A phenylalanine on a helix, with alanines and leucines around it, lay in the patch where this nanobody (VHH) met its target, the regulator of ribonuclease activity B domain-containing protein from Pseudoduganella rivuli. Every structure and binding effect described here was computed, not measured.

Target sequence: MRKASLPMFNKFIIGCVLAATTLLANAQSPALAQDAQVIESLRKNGSDFTKHHRVDYFFVMPSEASAKAIAAELAAAGFAVQQIGVPPKQKTWEVHVQRLQLVQVDDMQATTIAFTTLAKKYGGDYDGWGAPAAK

Starting nanobody: EVQLVESGGGLVQAGESLRLSCAASGSLSGTYLAGWYRQPPGKQREGVAAIVLEDPTVYAESVKGRFAISKANAKNTVYLQMNSLRPEDTAVYYCKVIDVDGDYWGQGTQVTVSS

The predicted pose of the binder on its target:
């Protein structure tokens, strides 16, 4: 089951992507353990990892300007901007981008590290990724 | 599509340095990921260093402080500077690029670090 219960993940079935580690590397952060858990969930749901997945990425930004800046940077690298906005009953700006891509644990963990740093550069947070299973 | 050719591998002694180069047949501007991966003898391929988008660099914990990745977009080349090499760094090193069209791998270059 793949699920995103956070408000900005409305197009995914309700759920939480936070997970305990399933494969430990020395000094592995909880966010990197979460990447491995999402991939394991895709595997359990029958994903074919030789195929491209429609991967959704989420950022929480403090302002419209910072949301537009990070979205522009991602768009320049070929990510499709799906939404920039303030979700109902929230004060922060959410950025949702999407990319059709292969999913490999090392790439997703490198992305998590890099996107966390990128979001912090603009004063925001990287909120993770998800994808429907690719069959 | 992009073709990648690695160079700069070889046999060195522990503590020495090597610089790997990865020449791309196309533009590296605006790539999602450009990175170096390695496959030690008898082990699975593992990530070493990556540039994600144009700015943040990411390193495996085992190489932080010793290795530095860089990308020269004007030369369509990705580099890996490897300092203070250890026998554990012995592997085939692969360049990888992910752009809007797909994932591309080089054929690899052998690095052997003797004690």
């Amino acid at each position: 089951m793949r699920k995103a219960s956070l408000p900005m993940f409305n197009k995914f079935i309700i759920g939480c992507v936070l997970a305990a580690t399933t494969l430990l590397a020395n000094a592995q952060s909880p966010a990197l353990a979460q990447d491995a858990q999402v991939i394991e969930s895709l595997r359990k749901n029958g994903s074919d990892f030789t195929k491209h997945h429609r991967v959704d990425y989420f950022f929480v930004m403090p302002s419209e300007a910072s949301a537009k800046a990070i979205a522009a940077e991602l768009a320049a690298a070929g990510f499709a901007v799906q939404q920039i906005g303030v979700p109902p009953k929230q004060k922060t700006w959410e950025v949702h981008v999407q990319r059709l891509q292969l999913v490999q644990v090392d790439d997703m963990q490198a992305t998590t590290i890099a996107f966390t740093t990128l979001a912090k550069k603009y004063g925001g947070d990287y909120d993770g990724w998800g994808a429907p299973a690719a069959k | 599509e992009v073709q990648l050719v690695e160079s700069g591998g070889g046999l060195v002694q522990a503590g020495e340095s090597l610089r790997l180069s990865c020449a791309a047949s196309g533009s590296l501007s605006g790539t999602y990921l450009a990175g170096w991966y390695r496959q030690p003898p008898g082990k699975q391929r593992e990530g070493v260093a990556a540039i994600v988008l144009e700015d943040p660099t990411v390193y495996a914990e085992s190489v932080k402080g010793r290795f530095a990745i860089s990308k020269a977009n004007a030369k369509n080349t990705v580099y890996l500077q490897m300092n203070s090499l250890r026998p554990e760094d012995t592997a085939v090193y692969y360049c990888k690029v992910i752009d809007v069209d797909g994932d591309y791998w080089g054929q690899g270059t052998q690095v052997t670090v003797s004690s």

That residue, the target's Phe115, was covered by Val52 and Leu53 of the binder's CDR2. Nearby, binder Tyr32 reached the target's Tyr57 and Thr111, while binder Tyr37 and Lys96 met its Asp107. Each mutant was made from the best design so far, which I'll call the template.

V100R changed a CDR3 valine that only grazed the target's Ala77, Gly78 and Arg99. It was predicted to make the nanobody bind better. The arginine lay against target Gly78 and hydrogen-bonded to the backbone of Ala75, probably because a long side chain tipped with donors could reach the end of that helix. This mutant became the template.

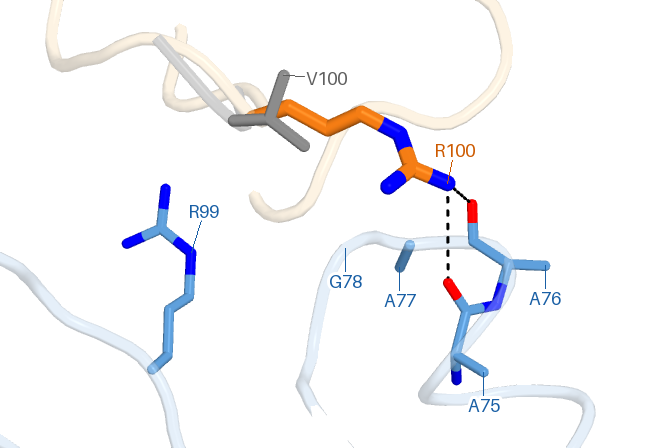
V100R near target Ala75, Gly78 and Arg99, with the old side chain gray, the new one orange and target residues blue. Dashes in these pictures mark polar contacts in a single prediction; some don't hold up in repeat predictions, and the text doesn't count them.

Y32T and V52L came together. In CDR1, Tyr32 had hydrogen-bonded to target Tyr57 and Thr111 and packed against Phe79 and Arg99, while binder Val52 had rested on target Ala110, Ala114 and Phe115. The prediction was a large setback. No reliable pose emerged, so there were no new contacts to read. Losing the tyrosine, crowding the helix with leucine, or both could have been responsible.

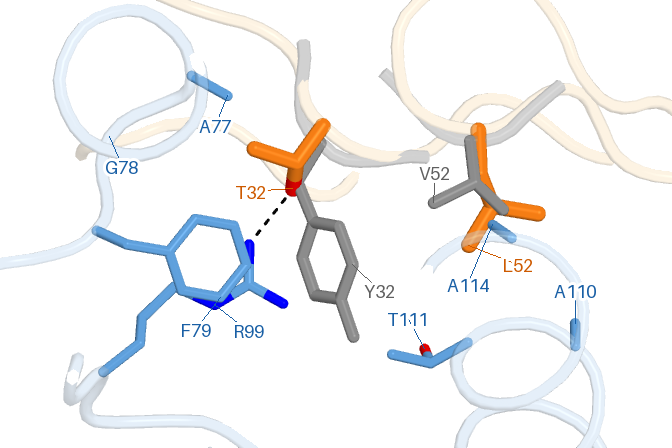
Y32T and V52L with target Phe79, Arg99, Ala110, Thr111 and Ala114.

V52A with L53W altered both CDR2 residues that lay against the target's Phe115. The computed verdict was strongly destabilizing for binding, and the nanobody could not be placed with confidence. Alanine may have left a gap, or tryptophan may have been too large for its spot.

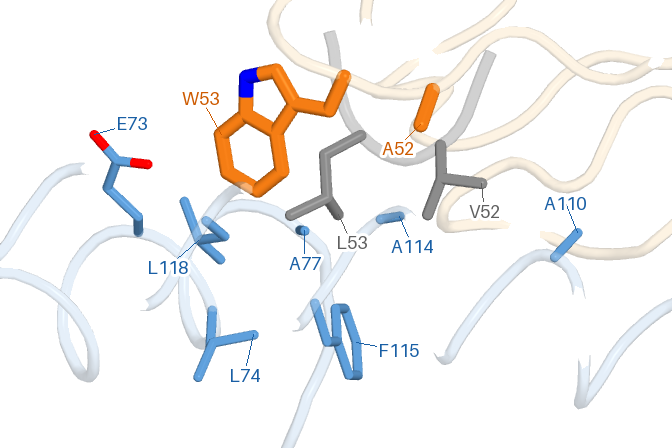
V52A and L53W with target Leu74, Ala110, Ala114 and Phe115.

L53G and P56L replaced the binder leucine on target Phe115 and the CDR2 proline on target Ala114. Together they made the modelled binding far worse. Leu56 kept the proline's contact and added target Leu118, but Gly53 only brushed target Ala77. Removing the side chain from Phe115 plausibly cost more than the new leucine returned, though neither mutation was tested alone.

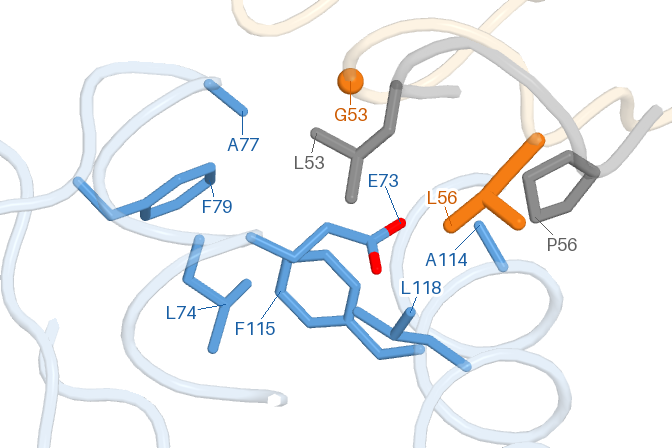
L53G and P56L with target Ala77, Ala114, Phe115 and Leu118.

D103I removed a CDR3 aspartate that leaned on the target's Leu102 and sat close to the like charge of its Asp107. This was a major predicted setback, with no trustworthy pose. Relieving repulsion should ordinarily help, so the contacts did not explain it. Perhaps the aspartate supported the shape of CDR3.

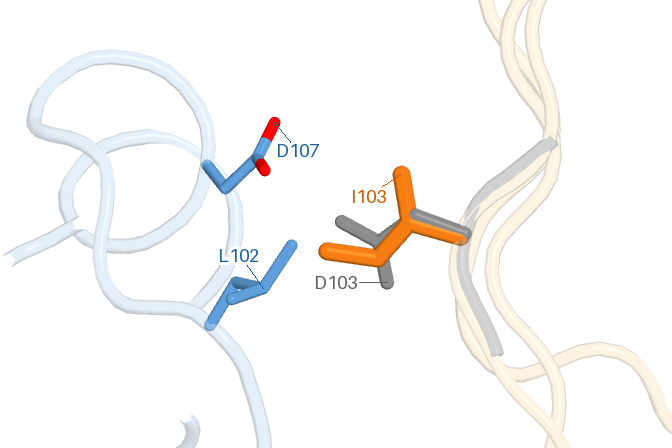
D103I laid onto the template's pose, beside target Leu102 and Asp107.

L53F put an aromatic ring in place of the CDR2 leucine touching target Phe115. It was computed to destabilize binding severely. The ring touched target Leu74, Ala77 and Phe115, and binder Asp55 was no longer close to the like-charged target Glu73. However, binder Tyr32 lost its hydrogen bond to target Tyr57, and Val52 came off target Ala110. The larger side chain may have made room by shifting the rest of the interface.

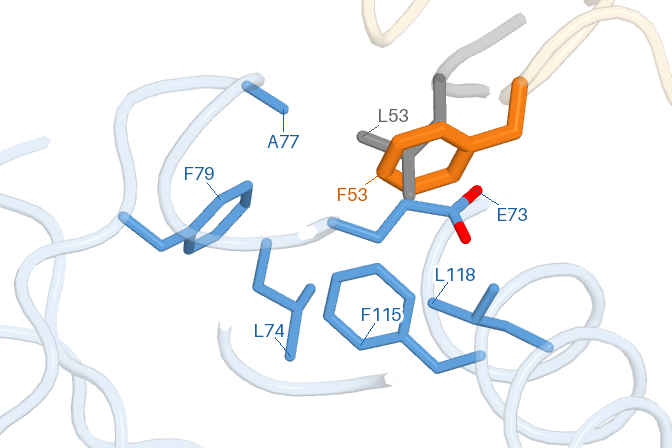
L53F among target Leu74, Ala77, Phe79 and Phe115.

V58W and K96Q changed a CDR2 valine resting on target Ala110 and Ile113, and the CDR3 lysine salt-bridged to target Asp107. The pair was predicted to make the nanobody bind far worse, and no dependable complex was found. Glutamine cannot form a salt bridge, and tryptophan may not have fitted against the helix. Either could have been enough.

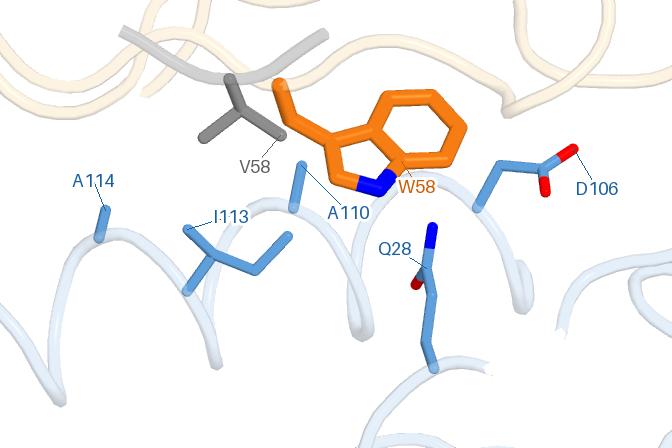
V58W with target Asp106, Ala110, Ile113 and Ala114.

L53I and D99T replaced the leucine on target Phe115 and a CDR3 aspartate whose backbone hydrogen-bonded to target Arg99. In the prediction, this was an improvement. Ile53 touched the target's Glu73, Leu74 and Phe79 as well as Phe115, and binder Thr99 kept the backbone bond. Isoleucine's branching may have suited this hydrophobic patch without adding bulk, although the threonine could also have contributed. Both mutations went into the template.

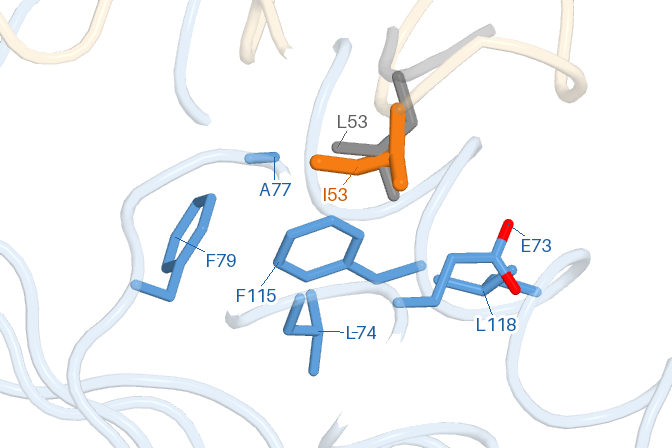
L53I among target Glu73, Leu74, Phe79 and Phe115.

G30L came with R100Y. Gly30 in CDR1 had skimmed target Ala76 and Ala77, while binder Arg100 lay on target Gly78 and, in this template, hydrogen-bonded to the Ala76 backbone. The modelled effect on binding was heavily destabilizing. Leu30 made no more contact than glycine had, and Tyr100 merely grazed target Arg99. Losing the arginine's hold on the helix end seemed the likelier cause, consistent with valine's poorer showing there.

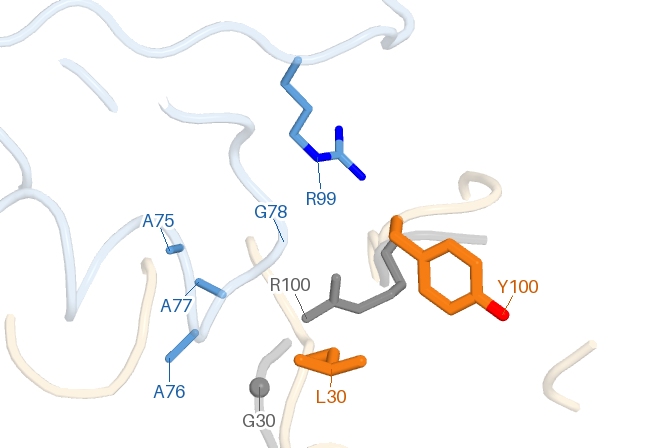
R100Y and G30L with target Ala76, Ala77, Gly78 and Arg99.

D55N and P56Y changed neighbours in CDR2. Asp55 had formed a salt bridge with target Lys121 while sitting near the negative Glu73, and Pro56 had touched target Ala114 and Thr117. The computed result was a large improvement. Tyr56 hydrogen-bonded to target Glu73 and Lys121 and packed against Glu73, Ala114, Thr117 and Leu118, whereas Asn55 hardly touched the target. Elsewhere, binder Leu33 gained contact with target Asp107, Val52 traded target Phe115 for Ala110, and Ile53 let go of target Glu73 and Phe79.

Tyrosine probably suited the spot because its ring could cover the helix surface while its hydroxyl reached the charged residues beyond. Removing the negative charge near target Glu73 may have helped too. Both mutations were carried forward.

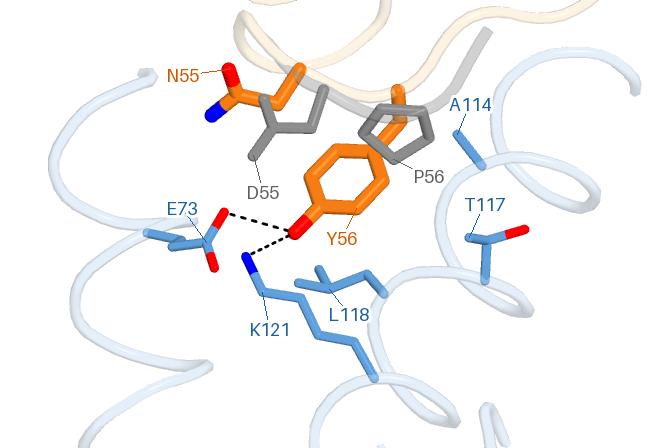
P56Y and D55N with target Glu73, Ala114, Thr117, Leu118 and Lys121.

G30A and V58L enlarged the binder glycine near target Ala76 and Ala77 and the valine on target Ala110, Ile113 and Ala114. They made the predicted binding much worse. Ala30 stayed at the margin, Leu58 lost target Ala114, and framework Gly47 lost its backbone hydrogen bond to target Asp106. The longer leucine may have nudged the framework away, though an effect of alanine on CDR1 could not be excluded.

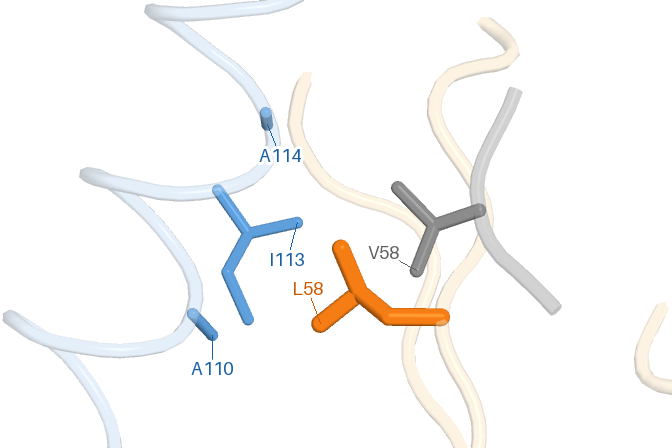
V58L with target Ala110, Ile113 and Ala114.

Y32N, on its own, replaced the CDR1 tyrosine that bonded to target Tyr57 and Thr111 and lay against Phe79 and Arg99. It was a large setback in the model. Asn32 still touched target Phe79 and Arg99, but its hydrogen bonds went to Arg99 and the Ala77 backbone instead. Binder Tyr56 also lost its bond to target Lys121. Apparently the new bonds were no substitute for the tyrosine's reach and aromatic surface.

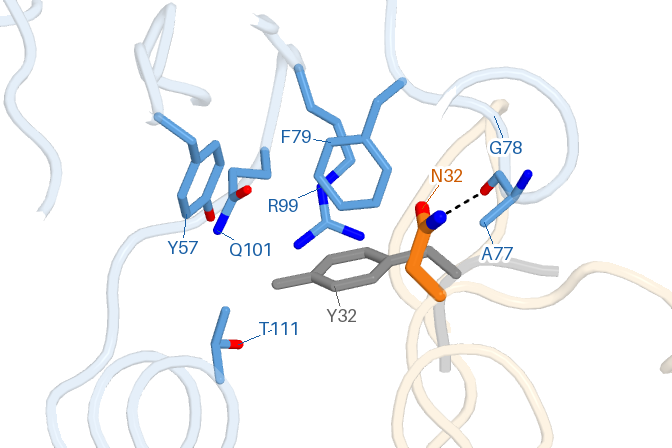
Y32N with target Tyr57, Ala77, Phe79, Arg99 and Thr111.

Y56M and K96R exchanged the binder tyrosine linking target Glu73 and Lys121, and the lysine paired with target Asp107. The predicted verdict was strongly destabilizing for binding. Arg96 kept the salt bridge, and Met56 still covered target Ala114, Thr117 and Leu118, but the tyrosine's hydrogen bonds were gone. Binder Tyr32 also lost its bond to target Tyr57. The missing hydroxyl was a plausible cause, although the bulkier arginine may have disturbed its neighbours.

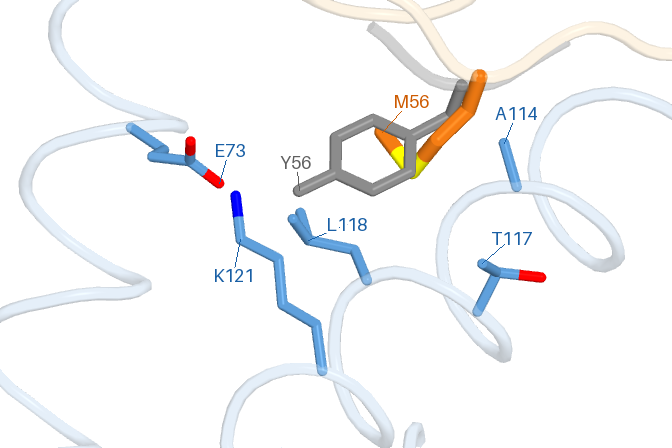
Y56M with target Glu73, Ala114, Thr117, Leu118 and Lys121.

T31W and V58S changed a CDR1 threonine that just brushed target Ala77 and the valine on target Ala110, Ile113 and Ala114. This mutant was expected to bind worse, though the drop was less severe than the other losses. Trp31 found no consistent contact, and Ser58 kept only target Ala110 and Ile113. A small polar side chain was probably a poorer match for that nonpolar surface.

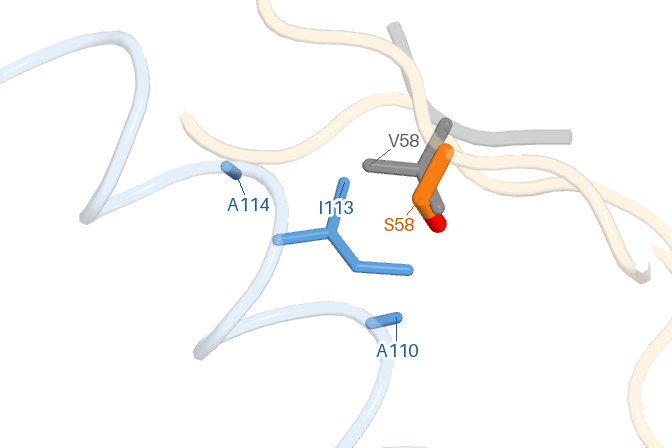
V58S with target Ala110, Ile113 and Ala114.

L33Y and D103F replaced the CDR1 leucine against target Asp107 and the CDR3 aspartate against target Leu102. The calculation gave a large setback and no credible pose. Aromatic rings at both positions may have crowded the area around target Asp107, but replacing binder Asp103 alone had already been damaging.

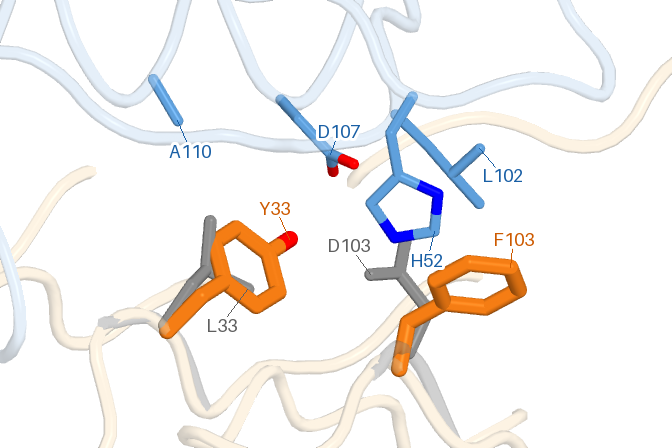
D103F and L33Y laid onto the template's pose, with target His52, Leu102, Asp107 and Ala110.

The best design overall carried L53I, D55N, P56Y, D99T and V100R, and was predicted to bind far better than the starting nanobody, with a confidently modelled interface.

Final sequence: EVQLVESGGGLVQAGESLRLSCAASGSLSGTYLAGWYRQPPGKQREGVAAIVIENYTVYAESVKGRFAISKANAKNTVYLQMNSLRPEDTAVYYCKVITRDGDYWGQGTQVTVSS

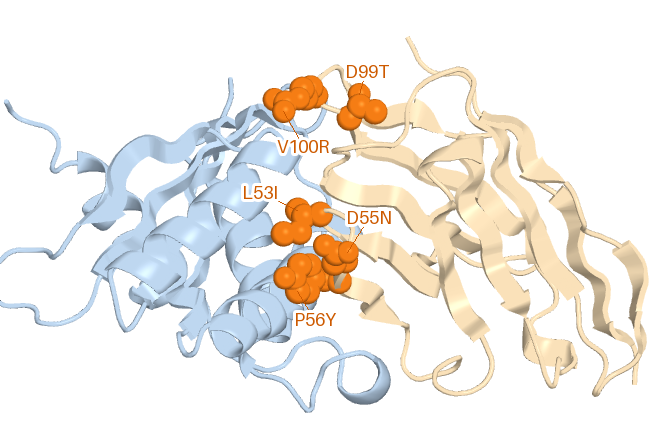
The whole final complex, with the target pale blue, the binder pale orange and side chains that differ from the start as orange spheres.

Taken together, the predictions favored tyrosines at binder positions 32 and 56, each combining ring packing with hydrogen bonds: the first to target Tyr57 and Thr111, the second to target Glu73 and Lys121, with a neutral Asn55 beside it in CDR2. On the target helix from Ala110 to Phe115, they favored compact, branched hydrophobic side chains, namely binder Val52, Ile53 and Val58. The target's acidic Asp107 was met by binder Tyr37 and a positive Lys96, and its Asp106 by the backbone of binder Gly47. In CDR3, the backbone at position 99 held target Arg99, arginine at 100 reached target Gly78, and Asp103 was best kept despite the like charge nearby.

What the predictions argued against was removing either of those tyrosines, putting an aromatic ring at 53, or making 103 hydrophobic. Mutants that resized 52 or 58, stripped the side chain from 53 or replaced Lys96 also fared poorly, although those changes were only tested alongside another mutation.